The target is the regulatory protein SoxS from Hafniaceae, possibly a single domain of it: MKREKCVIQSFPAVIDWINENIHQGINAADVIRISGYSRSYFLREFQLHHGVSVSSFIKTTRLKASAQKLISTELKIFEVAQEMGFPSQSTFCQIFKGYFNMSPTEFRYRSMRPTML

The starting design is a 93-residue minibinder: LKEQKKGLREWQDALLVGTQGRVPPGSVERKDLEAKMQEIEDSVGPPALMLKAKQQVINAVMDAFLAAQAKYEAATGITDDDIEDAKAAANNN

The predicted pose of the binder on its target:
Amino acid sequence: MKREKCVIQSFPAVIDWINENIHQGINAADVIRISGYSRSYFLREFQLHHGVSVSSFIKTTRLKASAQKLISTELKIFEVAQEMGFPSQSTFCQIFKGYFNMSPTEFRYRSMRPTML
Amino acid sequence: LKEQKKGLREWQDALLVGTQGRVPPGSVERKDLEAKMQEIEDSVGPPALMLKAKQQVINAVMDAFLAAQAKYEAATGITDDDIEDAKAAANNN
Repeated sequence: MKREKCVIQSFPAVIDWINENIHQGINAADVIRISGYSRSYFLREFQLHHGVSVSSFIKTTRLKASAQKLISTELKIFEVAQEMGFPSQSTFCQIFKGYFNMSPTEFRYRSMRPTML
Repeated sequence: LKEQKKGLREWQDALLVGTQGRVPPGSVERKDLEAKMQEIEDSVGPPALMLKAKQQVINAVMDAFLAAQAKYEAATGITDDDIEDAKAAANNN
């Protein structure tokens, strides 16, 4: 039986899988599905192993990857939202502002600010 | 050179202000974040490493968000997964 990658064998490996697949718009249901565990068992065990809910971890991981892309590329904001699997630019901006209290555009500008001249 | 370090510090300060709602002043998570930001600032050398330093700052901020979220979930017993479960239960047949 050939699969692209063996299903997650342990909860530490779930972190690696999330990081590797974040650009594909994954959610908690996707992670639970590949784990091979029931929803309630997975959610309980993930939190015990990692100290935070899997939904919170996925959300934060996607936001981190988005912020990295904002400072390391010249992609337009809607392209970043699309490549990171947000359903829309509006949703991306809303979530981003909720965490950073600034728009993605402002975040990028401040990260690249020239001298005060 | 020196102006690039000033830019990094200003960006770090803007992030500390912007994130204080989730990583409040005086929290362990905030102290940890500030310490990591100082280490990154101290390690910045050639201009070619400035992007890496900024990437490390983002990682530190996101780690602080997770630590603050874990603390909130431990203290309240409420998780984002619990919200997802409540939505599923409300959709019973």

The site is mostly helical. Binder helices 1 and 3 cover a largely hydrophobic surface that includes target residues L63, I71, Y99, F100 and F107. The end of helix 3 and helix 4 meet a more polar patch around target Q47, S53, S55 and S56. All structures and binding outcomes here are computed predictions, not measurements. Each design adds mutations to the template, meaning the best binder so far.

We begin with K6->R in helix 1, where the binder's lysine has no lasting contact with the target. The variant is predicted to be neither stronger nor weaker, so the template stands. Arginine keeps the positive charge and likewise finds no partner.

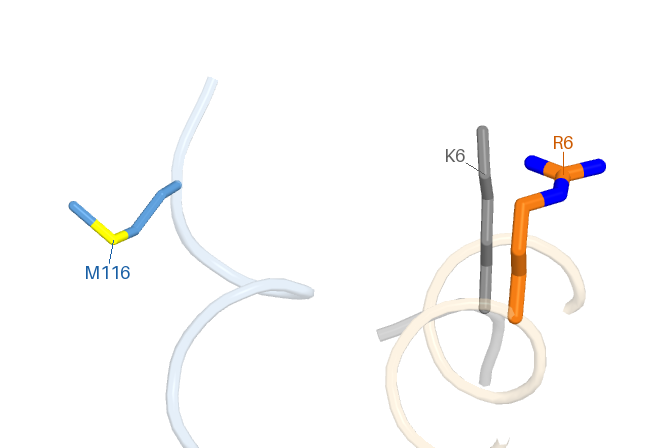
K6->R near target M116, with the old side chain in gray, the new one in orange and the target in blue. In every panel, a dashed line is a polar contact in that particular model; the text counts only contacts that most of the models share.

T19->I replaces a helix 1 threonine that only grazes target Y99 and F100. This makes a better binder in the model, and it becomes the template. I19 rests against F100, and binder Q69 gains a hydrogen bond to target S56. Isoleucine is branched like threonine but longer and wholly nonpolar, which probably suits the aromatic ring.

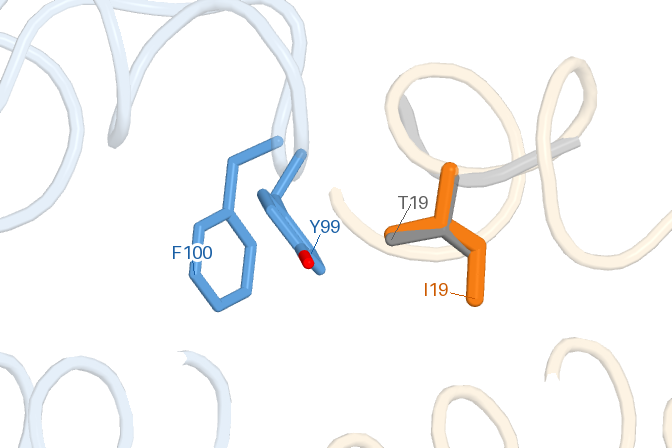
T19->I beside target Y99 and F100.

Binder E73, in helix 3, hydrogen bonds to target Q47, S53 and S56 and to the S53 backbone. Upon E73->L, the complex is predicted to form as readily, and the template stays. Leucine lies against target Q47 and V52, and binder A70 meets target G51, while binder T79 and D80 lose contacts, including the D80 salt bridge to target K59. Hydrogen bonds that compete with water may be worth little on balance.

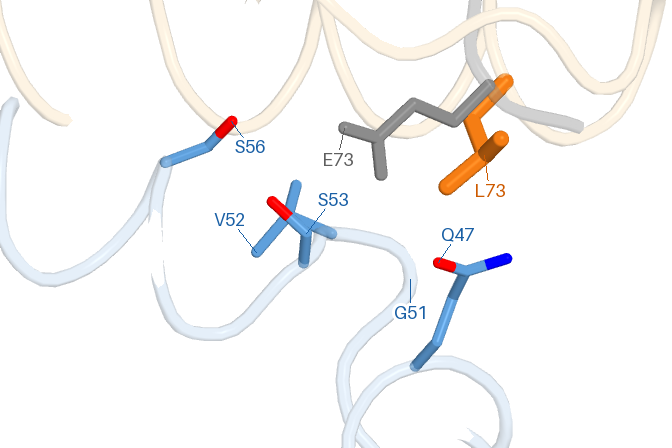
E73->L among target Q47, V52, S53 and S56.

E3->L/M62->F changes a helix 1 glutamate that brushes target P114 and a helix 3 methionine nestled among target T60, L63, K64 and F100. Computed binding is better, and both mutations enter the template. L3 reaches target T115 and M116, while F62 keeps the methionine's partners. Added nonpolar contact at the edge could help, as could a rigid ring in the center, but the two effects cannot be separated.

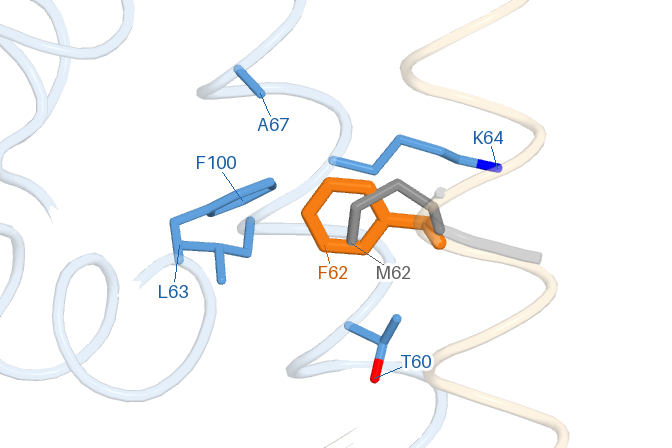
M62->F among target T60, L63, K64 and F100.

Q12->M alters a helix 1 glutamine that does not engage the target. Predicted binding is up, and M12 is carried forward. Methionine does not engage the target either, so the contacts leave this gain unexplained.

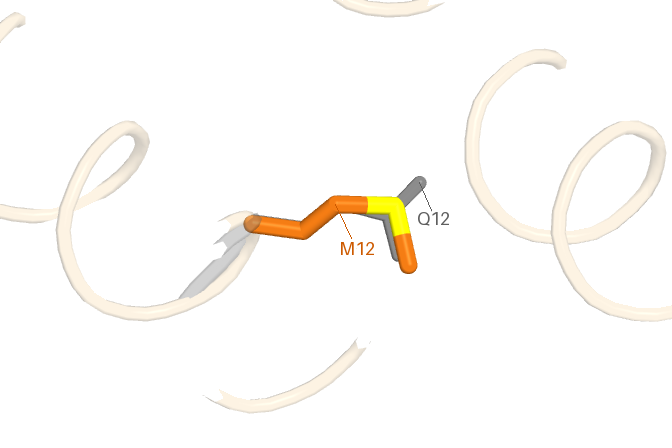
Q12->M, with no target residue close enough to show.

In W11->Y/I19->V, the binder's tryptophan starts out against target F107, R110 and S111, and its isoleucine against F100. The variant is expected to grip more loosely than the template and is set aside. Y11 keeps R110 and S111 but loses F107, while V19 still touches F100. Along helix 3, binder K54 and Q55 gain contacts and L51 loses target S72. Both new side chains are smaller and may cover the hydrophobic surface less well, though either could be responsible.

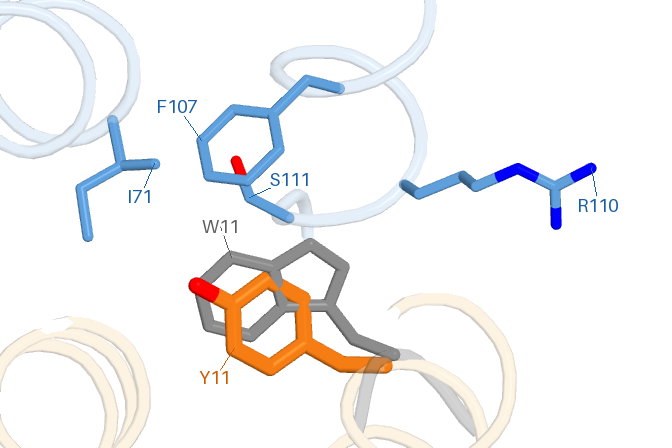
W11->Y near target F107, R110 and S111.

A14->T enlarges a helix 1 alanine that sits against target R110. The modelled variant is neither stronger nor weaker, and A14 stays. Threonine touches the same arginine, so there seems to be room for a little more bulk but no reward for it.

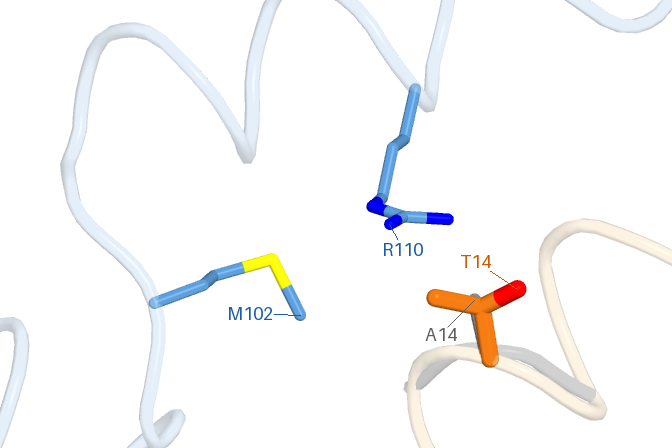
A14->T beside target M102 and R110.

F65->L removes a helix 3 ring that contacts target Y99 and F100. The result is predicted to be an equivalent binder, leaving the template unchanged. Leucine retains only Y99, but binder W11 picks up target I71 and binder A70 picks up target V52. These small adjustments may offset the loss.

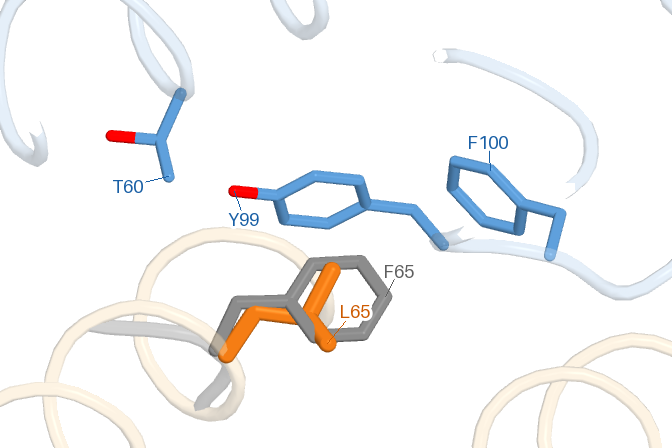
F65->L beside target T60, Y99 and F100.

Binder D81, in helix 4, touches target L43 and hydrogen bonds to both the side chain and backbone of S55. With D81->Q, the modelled complex forms as readily, and the mutation is not kept. Glutamine gives up L43 and the backbone bond but still hydrogen bonds to S55, suggesting that a neutral polar group can serve here.

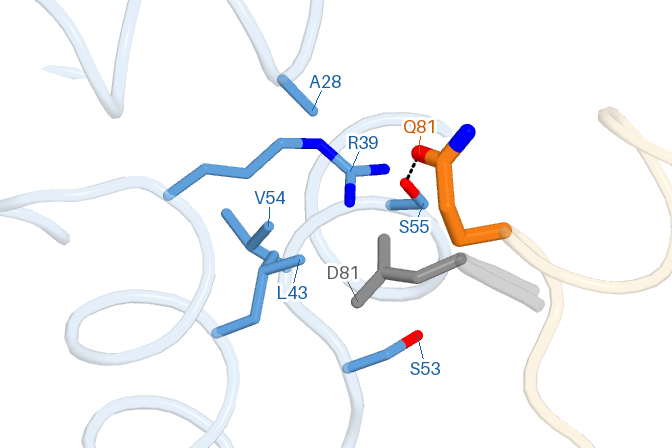
D81->Q near target R39, L43 and S55.

I19->F puts a ring in place of the binder isoleucine that rests against target F100. Computed binding is far worse, so the template keeps I19. F19 contacts Y99 instead of F100. Binder F65 also loses F100 and A14 loses target R110, although K54 gains contact with target S111. The ring is probably too bulky for this space and disturbs its neighbors: being hydrophobic is not enough if the shape does not fit.

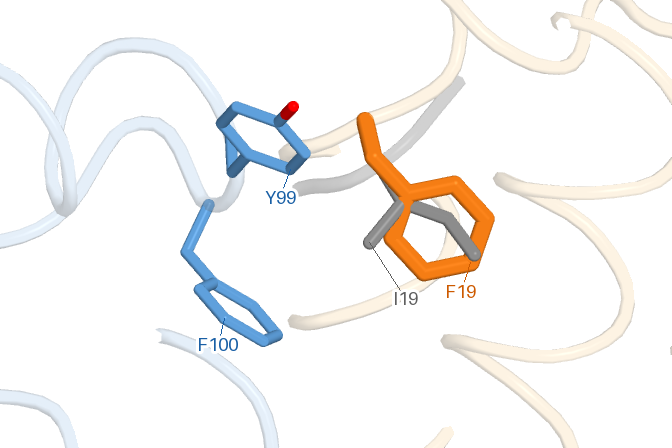
I19->F beside target Y99 and F100.

G18->Y adds a large side chain where a helix 1 glycine skims target Y99, F100 and N101. Predicted binding is down, and the glycine stays. Tyrosine contacts target N101, M102 and R110 and hydrogen bonds to R110, while binder A14 loses its contact with that arginine. Despite its new interactions, the ring may crowd a spot where the helix needs to lie close.

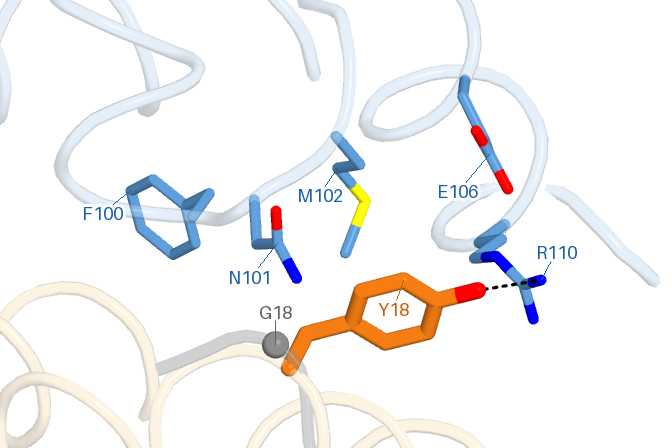
G18->Y among target F100, N101, M102 and R110.

L49->D changes a binder loop leucine that makes no consistent contact with the target. The variant is expected to grip more tightly and becomes the template. Aspartate also stays clear of the target, though the backbone of binder L3 now hydrogen bonds to target T115. The effect is presumably indirect, perhaps because aspartate suits a loop just ahead of helix 3.

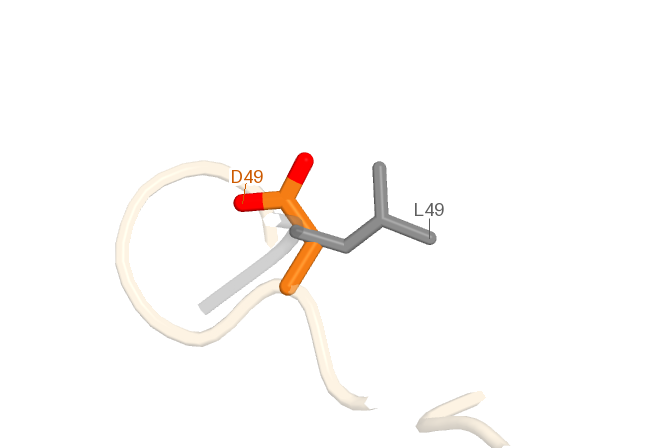
L49->D, with no target residue within drawing distance.

W11->F shrinks the binder ring that lies against target F107, R110 and S111. Predicted binding is neither stronger nor weaker, and W11 remains. Phenylalanine keeps the same partners, while binder K54 gains contact with target S111 and L66 loses target V52. A smaller aromatic residue thus seems sufficient here, at least when it still reaches F107.

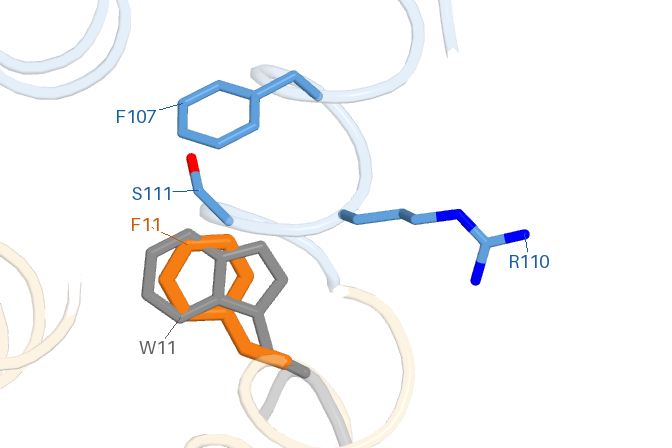
W11->F against target F107, R110 and S111.

A14->G/E73->T trims the binder alanine next to target R110 and the glutamate bonded to target Q47, S53 and S56. The model gives an equivalent binder, and neither mutation is adopted. G14 hardly reaches R110, and T73 only grazes Q47 and G51. Binder L3 and Q69 lose their hydrogen bonds, and D80 loses target S55. As with E73->L, the glutamate's network appears dispensable.

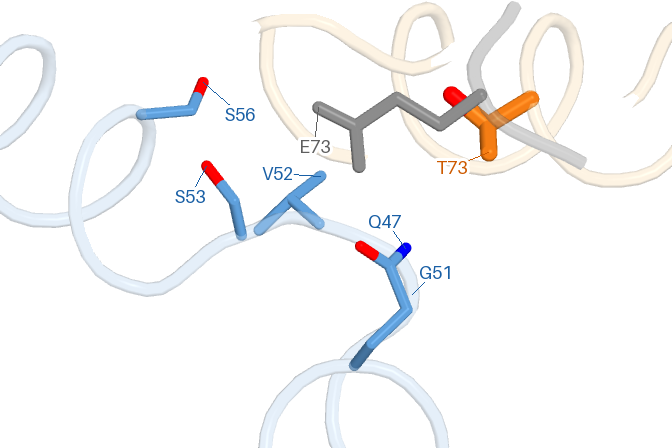
E73->T near target Q47, G51, S53 and S56.

Binder R22, in helix 1, leans on target Y99 and hydrogen bonds to the G98 backbone. Upon R22->K, the complex is computed to form as readily, so the template holds. Lysine keeps Y99, but the G98 bond disappears, as does the bond from binder L3 to target T115. A long side chain lying along the ring may be all this position needs.

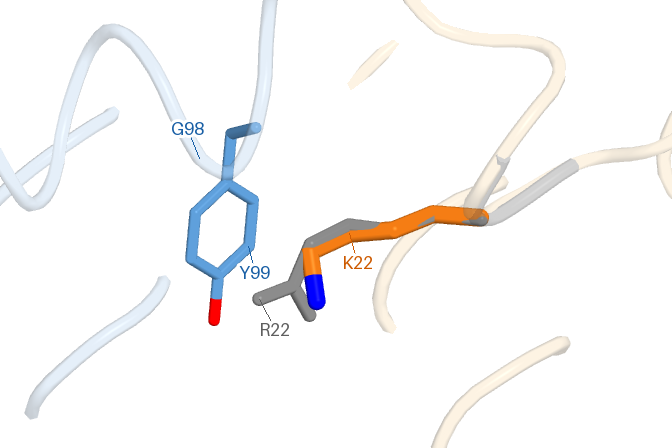
R22->K beside target G98 and Y99.

F65->L is now made on the template that carries D49, where the binder's phenylalanine still touches target Y99 and F100. Computed binding is equivalent, and F65 is retained. Leucine again keeps only Y99 and binder W11 again gains target I71, while the L3 bond to T115 is lost. The repeat suggests that this position does not require a ring.

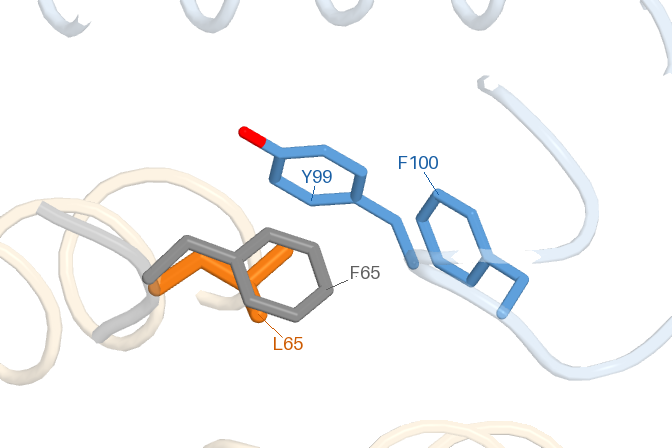
F65->L next to target Y99 and F100.

D80->L replaces a helix 4 aspartate that touches target S55 and S56 and hydrogen bonds to S56. Predicted binding is flat, and the template is unchanged. Leucine makes only glancing contact with S56, and the L3 bond to T115 is again absent. Both bonds probably contribute little.

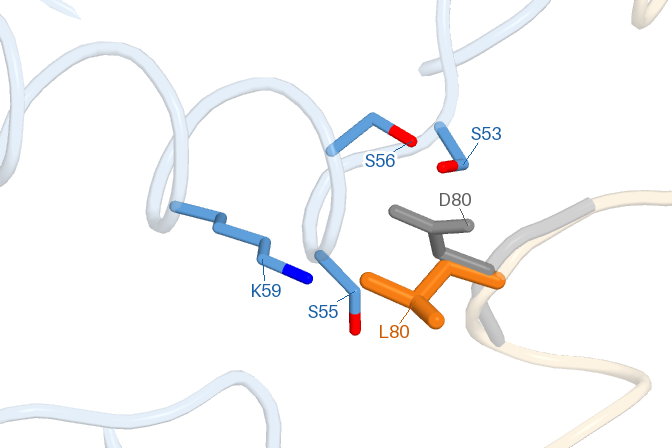
D80->L near target S53, S55, S56 and K59.

The best design carries E3->L/Q12->M/T19->I/L49->D/M62->F. It is predicted to bind far better than the starting design, and its interface is modelled with confidence.

Its sequence is: LKLQKKGLREWMDALLVGIQGRVPPGSVERKDLEAKMQEIEDSVGPPADMLKAKQQVINAVFDAFLAAQAKYEAATGITDDDIEDAKAAANNN

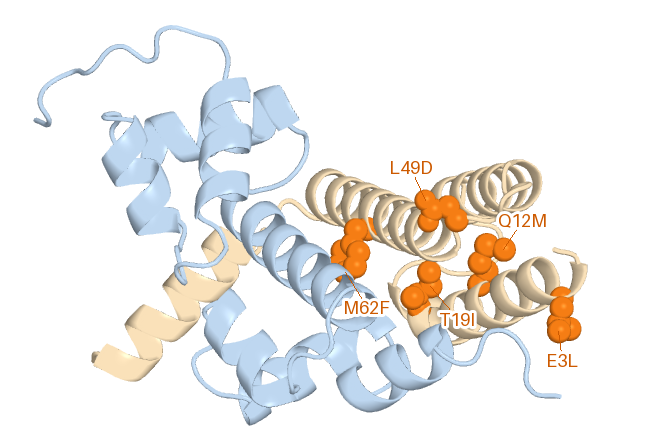
The whole final complex, with the target in pale blue, the binder in pale orange and the mutated side chains as orange spheres.

For this target, the predictions favor well-fitted nonpolar side chains around target F100 and F107. Binder W11, L15, I19, I58, V61, F62 and F65 cover that surface, with L51 and L66 extending it, although L15, L51, I58, V61 and L66 were never varied. Position 19 does best with isoleucine among the residues tried. Position 11 accepts tryptophan or phenylalanine, and position 65 phenylalanine or leucine. L3 and F62 are favored as a pair, and M12 and D49 help without touching the target.

The polar contacts of binder positions 22, 73, 80 and 81 appear more forgiving, since the substitutions tried there leave predicted binding about the same. The predictions argue against bulky rings at positions 18 and 19, where helix 1 passes close to target Y99 and F100, and against combining Y11 with V19.